The target was the DUF5348 domain-containing protein from Chloroflexi bacterium RBG_16_50_9.

Target sequence: MNNLMVKCYSGYTNAEEPRSFEWGGVTREVTDVLSVWQEPGGRHFKVRTEDNKYFELCYNETEERWSLIG

Starting minibinder sequence: NPLTRKEARERAERVRDEILKTGKASVKEVLDAIRAAVEARPSEYLRSAYNFVKNSSDEDEPEMFVSVLDSVIEELQ

Backbone model:
Amino acid sequence: MNNLMVKCYSGYTNAEEPRSFEWGGVTREVTDVLSVWQEPGGRHFKVRTEDNKYFELCYNETEERWSLIG
Amino acid sequence: NPLTRKEARERAERVRDEILKTGKASVKEVLDAIRAAVEARPSEYLRSAYNFVKNSSDEDEPEMFVSVLDSVIEELQ
């Protein structure tokens, strides 16, 4: 599972939702969070980005790391 | 026998159009279309889209599958 660089807002507990991430050499801006759920491996987010692409991200709370699922 | 890029795009369009007509999606049919797309035009996004749908359910919103297929179709332009 690759370590994904994800930015969240500061000033609130913004670690709850991703705002952008870097993947494939491109910074991808999240425009919509479609669903959020918890699995044993972490908290999962299905998102749509500014260029109308779809990704699943996972935040592993134990390791404090983001990864791209798909 | 992999499809051509155009053939893979047309398959994705047919699956999308069927979802629009019926209001129902099949994860298997969507995955089959994306797999054909990956084989016709390997792309990091298309492989990611495959994994995105692999973790989805037939019970998810049909509009999500339509939108994913639209993004696949665009990738095959």

All structures and changes in binding described here were predicted by a computational model, and none was measured.

The first trial introduced N51Y in helix 3 of the binder, and the mutation was predicted to stabilize the complex. The asparagine had only grazed I69 and G70 at the end of the target chain, whereas the tyrosine packed against both. Nearby, binder S48 moved from target W23 and G70 to target F55 and the Y54 backbone, and binder F52 gained contact with target L34. Better coverage of the target's terminal residues may have helped, although the rearrangement could also have contributed. This variant became the parent, the best design so far and the basis for further mutation.

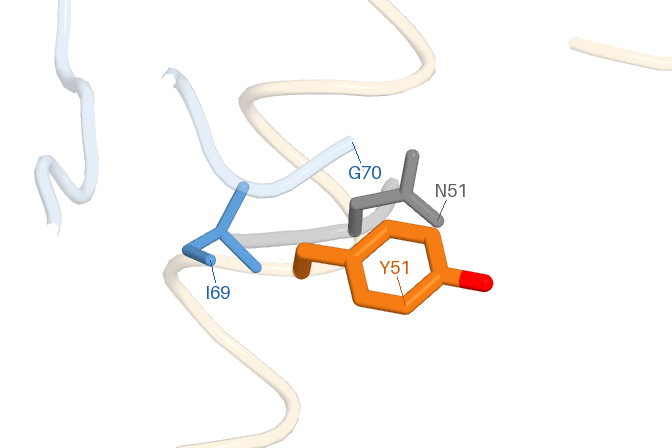
Binder mutation N51Y beside target I69 and G70, with the old side chain in gray, the new one in orange and target residues in blue. The close-ups each come from a single predicted structure, whose polar contacts are dashed; the text goes by what most predictions agree on, which may be fewer bonds.

Trial 2 added A49L/S71N, in helices 3 and 4 respectively, and gave a design that the model considered more likely to bind. L49 rested against target Y54, which the alanine had scarcely reached. N71 formed a hydrogen bond to the backbone of target N52, where the shorter serine had made little contact. Binder Y45 also picked up target W23, while binder S48 lost its recent contacts and the salt bridge between binder E75 and target K53 disappeared. Both new side chains plausibly profited from their longer reach, but their contributions could not be separated. Both were carried forward.

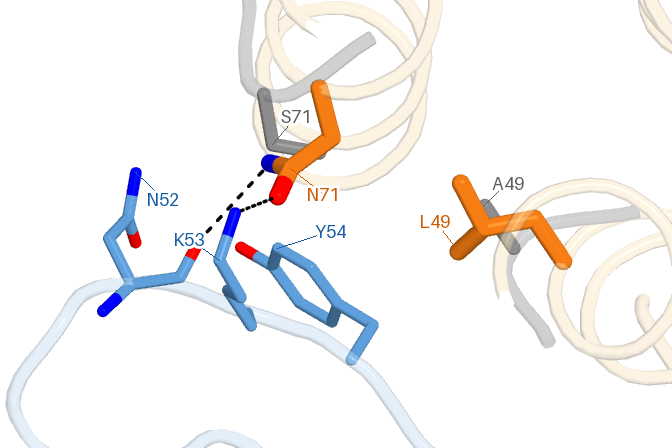
Binder mutations A49L/S71N with target N52, K53 and Y54.

In trial 3, E13K/V30I/S48V/N55H was predicted to be beneficial. Binder positions 13 and 30, in helices 1 and 2, had no persistent contact with the target before or after mutation. In helix 3, V48 kept the serine's contact with target L68 and added target F55, a nonpolar setting that should suit valine. H55 did what the asparagine had done in the parent: it packed against target W37 and E56, hydrogen-bonded to E56 and made a backbone hydrogen bond to target K46. Elsewhere, binder S67 gained a hydrogen bond to target N52, and binder L49 drew away from target Y54. The valine offered the most obvious explanation, though its effect was not isolated. All four mutations entered the new parent.

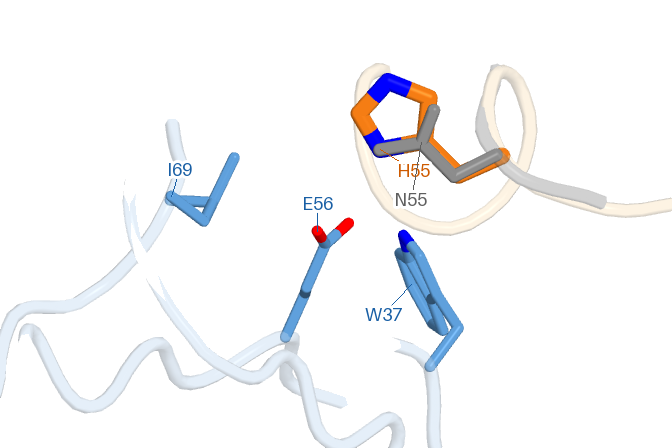
Binder mutation N55H with target W37, E56 and I69.

Trial 4 tested Y45D/V48D in helix 3, a pair predicted to destabilize the complex severely. In the parent, Y45 lay against target W23, K53 and F55 and hydrogen-bonded to the backbone of target Y54, while V48 covered target F55 and L68. The model could not place the variant reliably. The aspartates probably removed nonpolar packing and brought charges into a patch where shedding water would be costly. The parent was retained.

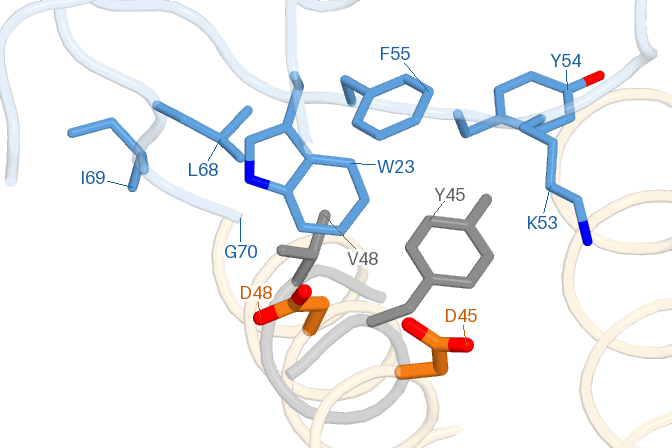
Binder mutations Y45D/V48D with target W23, K53, Y54, F55, L68, I69 and G70.

With F52L/S67P, in trial 5, the design was far less likely to bind, by the model. F52 in helix 3 had packed among target L34, K46, Y54 and F55, and S67 in helix 4 had hydrogen-bonded to target N52 and Y54. Neither replacement held a lasting contact. The binder shifted, and its Y51, S56 and N71 lost interactions with target I69, K46 and K53, respectively. Leucine lacks the broad face of an aromatic ring, while proline removes the hydroxyl and tends to disrupt a helix, so either could have been responsible. Neither was kept.

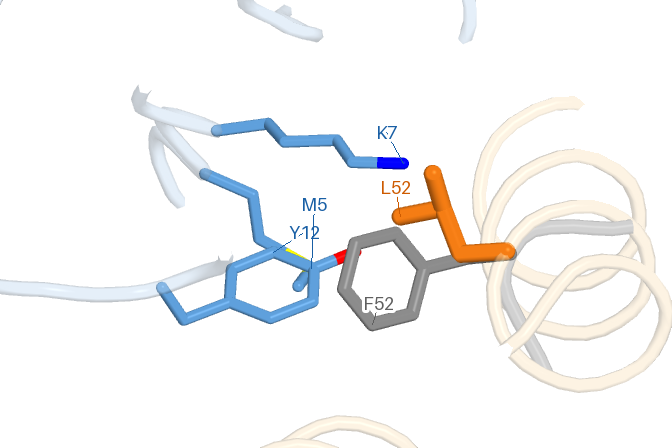
Binder mutation F52L, with the old binder laid onto the new pose and target M5, K7 and Y12 drawn.

Trial 6 combined F52I/V68Q and was predicted to be strongly deleterious. Both original residues had packed against target Y54, F52 from helix 3 and V68 from helix 4. No dependable binding geometry emerged for the variant. A β-branched isoleucine may have filled the phenylalanine's site poorly, and glutamine would have put a polar amide where a small hydrophobic group had met the target's ring. The pair was discarded.

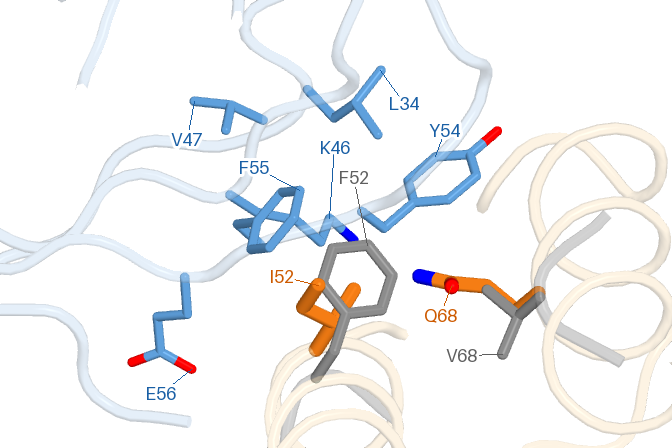
Binder mutations F52I/V68Q with target L34, K46, V47, Y54, F55 and E56.

For H55Y/N71L, in trial 7, the model predicted a large destabilization of the complex. The parent's H55 hydrogen-bonded to target E56, and its N71 to target K53 and the backbone of target N52. A leucine side chain cannot make such bonds, and tyrosine carries its polar group farther out than histidine does. Lost hydrogen bonding was therefore a reasonable interpretation, but the variant's placement was too uncertain to confirm it. The parent stayed as it was.

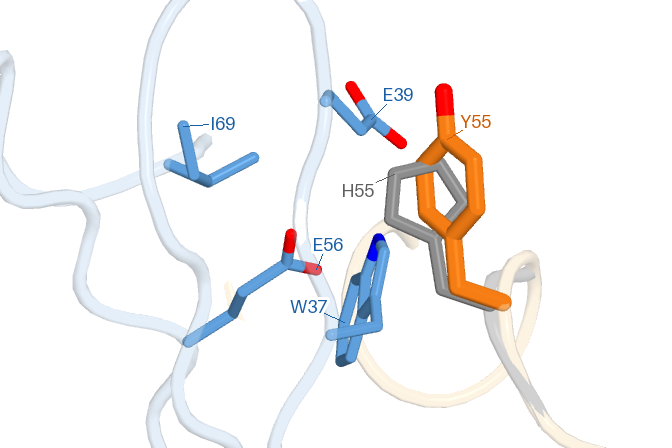
Binder mutation H55Y, with the variant laid onto the parent's pose near target W37, E39, E56 and I69.

The single mutation of trial 8, R47E in helix 3, was predicted to be neutral. Arginine and glutamate each only brushed target G70. That a reversal of charge mattered so little suggested that this position lay at the margin of the interface, despite its closeness to binder V48. The mutation was not adopted.

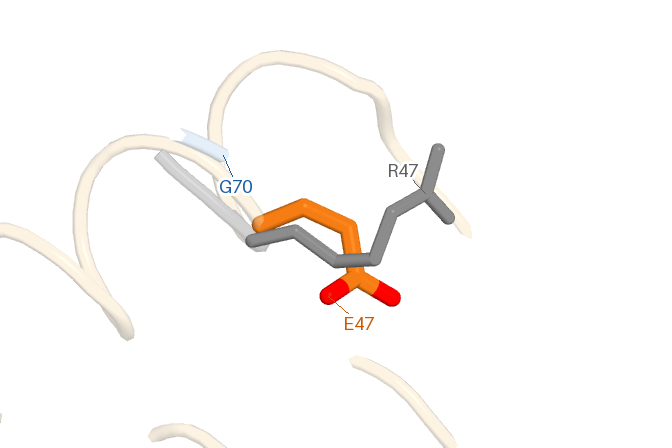
Binder mutation R47E beside target G70.

Trial 9 introduced E44Q/F52R, which left the design much less likely to bind according to the model. E44, in helix 3, had packed against target W23, and glutamine preserved its approximate shape without the charge. Arginine was the more drastic substitution, since it brought a positive charge to a largely hydrophobic site bordered by target K46. It seemed the likelier cause, although the mutations were not tested apart and no trustworthy complex was obtained. Both were dropped.

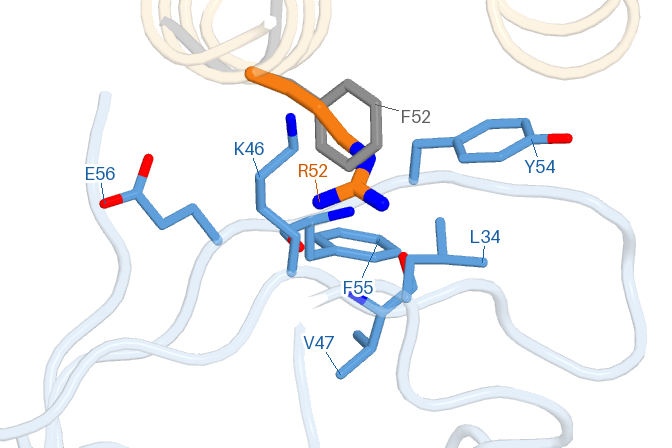
Binder mutation F52R, with the variant laid onto the parent's pose among target L34, K46, V47, Y54, F55 and E56.

In trial 10, M64Y/S67L in helix 4 was predicted to destabilize the complex. M64 had packed against target Y54, whereas the tyrosine lay against target L34 instead. L67 still touched target Y54 but could not reproduce the serine's hydrogen bonds to that residue and target N52. The added bulk apparently failed to make up for the lost interactions, and the parent was kept.

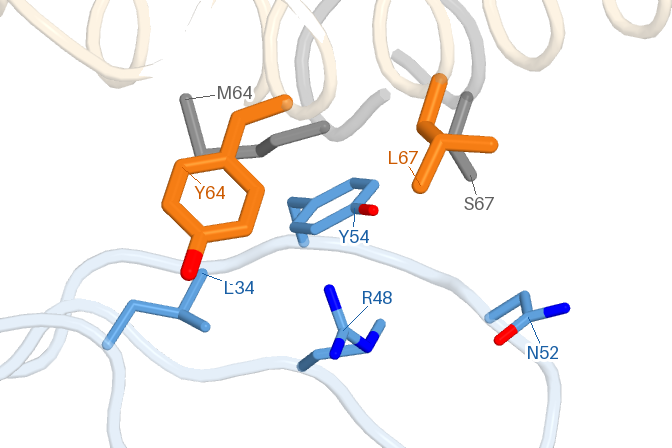
Binder mutations M64Y/S67L with target L34, R48, N52 and Y54.

Trial 11 made one change, S56D, in the loop after helix 3, and it was predicted to be highly deleterious. The serine had hydrogen-bonded to target K46. An aspartate might have been expected to form a salt bridge with that lysine, yet the model found no convincing arrangement of the two proteins. The contacts did not explain this result, though the site may have had little room for a larger, charged group. Serine was retained.

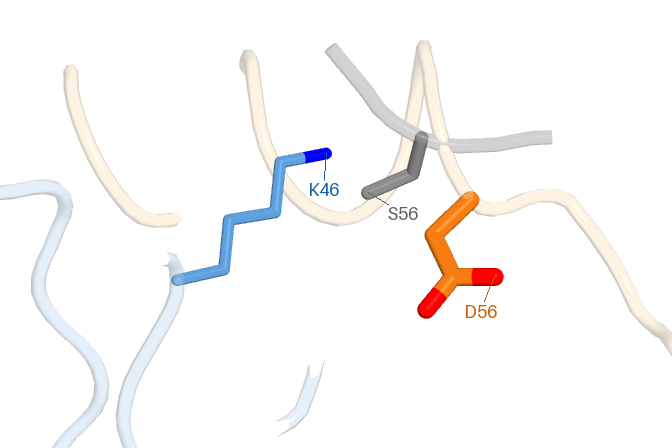
Binder mutation S56D beside target K46.

Trial 12 altered helix 3 with E44Y/Y45F/V48I/Y51W, and the model rated the product far less likely to bind. The original residues had covered a stretch of target surface comprising W23, K53, F55 and L68 to G70. Phenylalanine at binder position 45 lacked the hydroxyl that presumably bonded to the backbone of target Y54, and the other three mutations all added bulk. Either the missing bond or crowding could have mattered, but without a well-defined complex the cause remained open. None of the four was carried forward.

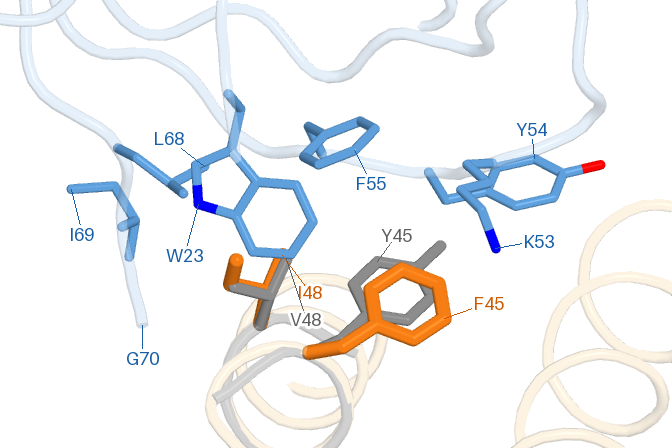
Binder mutations Y45F/V48I, with the variant laid onto the parent's pose beside target W23, K53, Y54, F55, L68, I69 and G70.

Y45L, tested alone in trial 13, was predicted to destabilize the complex greatly. The variant could not be positioned with any certainty. Leucine preserved hydrophobic character but offered neither a flat ring to target W23, K53 and F55 nor a hydroxyl to the target backbone. This trial isolated the importance of the tyrosine and agreed with the outcomes of the variants containing Y45D and Y45F, although it did not distinguish the ring's role from the hydroxyl's. The parent was unchanged.

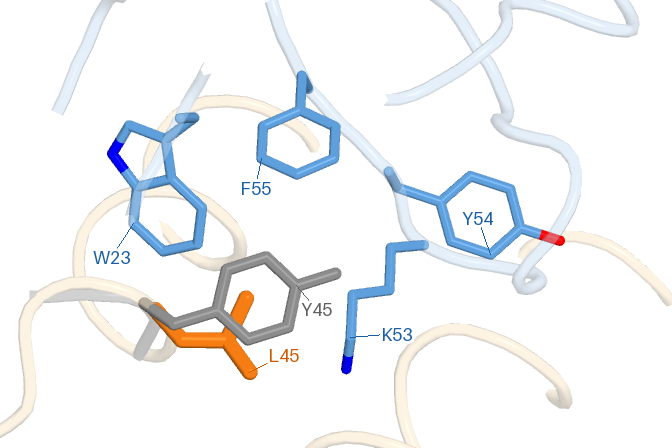
Binder mutation Y45L, with the variant laid onto the parent's pose beside target W23, K53, Y54 and F55.

In trial 14, V48F/M64I left the design about as likely to bind as the parent, by the model. F48 kept the valine's contacts with target F55 and L68 and extended to target W23 and G70. I64 kept target Y54 and added target L34, while binder N71 lost its hydrogen bond to target K53. Both positions thus appeared to accept other hydrophobic residues, at least in combination, but broader packing brought no net predicted gain. The pair was not adopted.

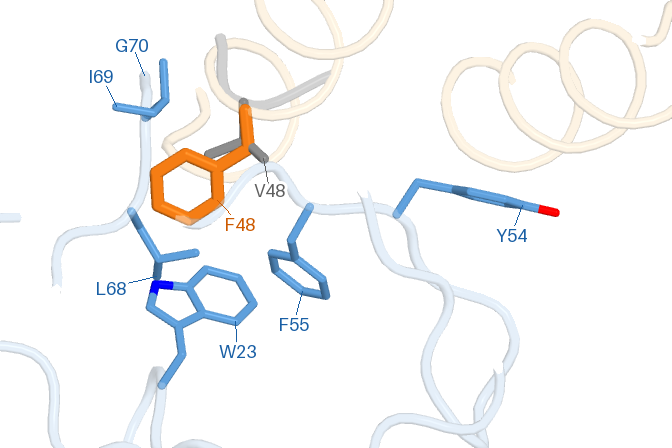
Binder mutation V48F with target W23, Y54, F55, L68, I69 and G70.

Trial 15 restored a starting residue with Y51N, and the predicted effect was neutral. In this background the asparagine packed against target I69 and G70, as it had hardly done in the starting design, while binder N71 lost its bond to target K53. The intervening mutations may have seated helix 3 so that a smaller residue could reach the end of the target chain. The early benefit of tyrosine therefore seemed to depend on context. The parent kept Y51.

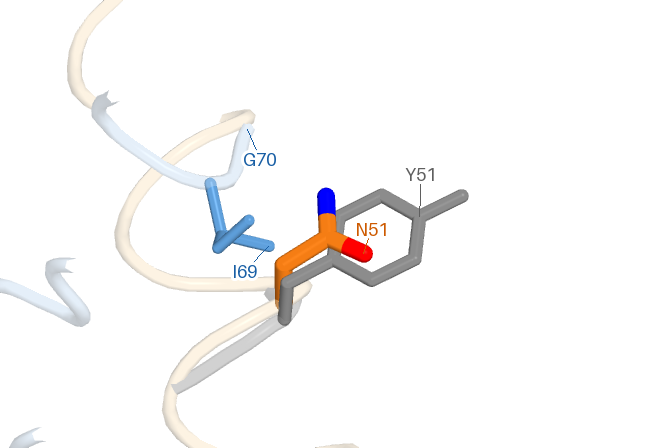
Binder mutation Y51N beside target I69 and G70.

Trial 16 placed L49K/F52N in helix 3, a combination predicted to be severely deleterious. L49 had only marginal contact with target Y54 in the parent, whereas F52 sat at the centre of the interface. The model produced no reliable complex. Replacing the ring with a small polar amide probably removed important packing, in keeping with the other variants at binder position 52, although the lysine may have added to the loss. The variant was set aside.

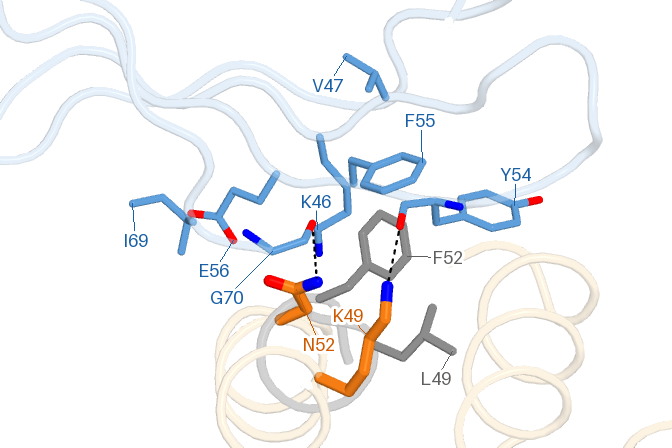
Binder mutations L49K/F52N with target K46, V47, Y54, F55, E56, I69 and G70.

The best design overall was the parent established in trial 3, which carried E13K/V30I/S48V/A49L/N51Y/N55H/S71N. By the model, it was far more likely to bind than the starting design, and its interface was predicted with confidence.

Final minibinder sequence: NPLTRKEARERAKRVRDEILKTGKASVKEILDAIRAAVEARPSEYLRVLYYFVKHSSDEDEPEMFVSVLDNVIEELQ

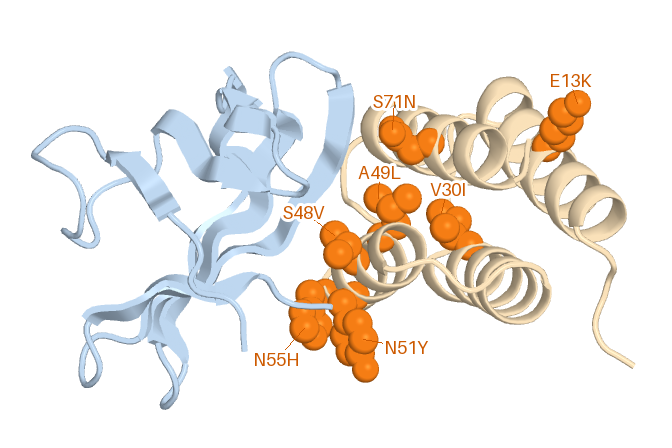
The whole final complex, with the target in pale blue, the binder in pale orange and side chains that differ from the start as orange spheres.

Taken together, the predictions favored a binder that laid an aromatic and hydrophobic face of helix 3 across the target's strands. The clearest preference was for tyrosine at binder position 45, packed against target W23, K53 and F55 and hydrogen-bonded to the Y54 backbone. Phenylalanine at binder position 52, among target L34, K46, Y54 and F55, appeared similarly important, although it was only ever replaced alongside another mutation. Hydrophobic residues suited binder position 48, against target F55 and L68, and positions 64 and 68, against target Y54. Around this core, the model favored compact hydrogen-bonding residues on the binder: histidine or asparagine at 55 for target E56, serine at 56 for target K46, serine at 67 for target N52 and Y54, and asparagine at 71 for target N52 and K53.

Binder position 47 tolerated either charge, and position 51 accepted tyrosine or asparagine once the other mutations were in place. The predictions argued against replacing the binder's Y45 or F52, even with other hydrophobic residues, against introducing charge into the hydrophobic patch or aspartate at position 56, and against trading the hydrogen-bonding residues of helix 4 for leucine or proline.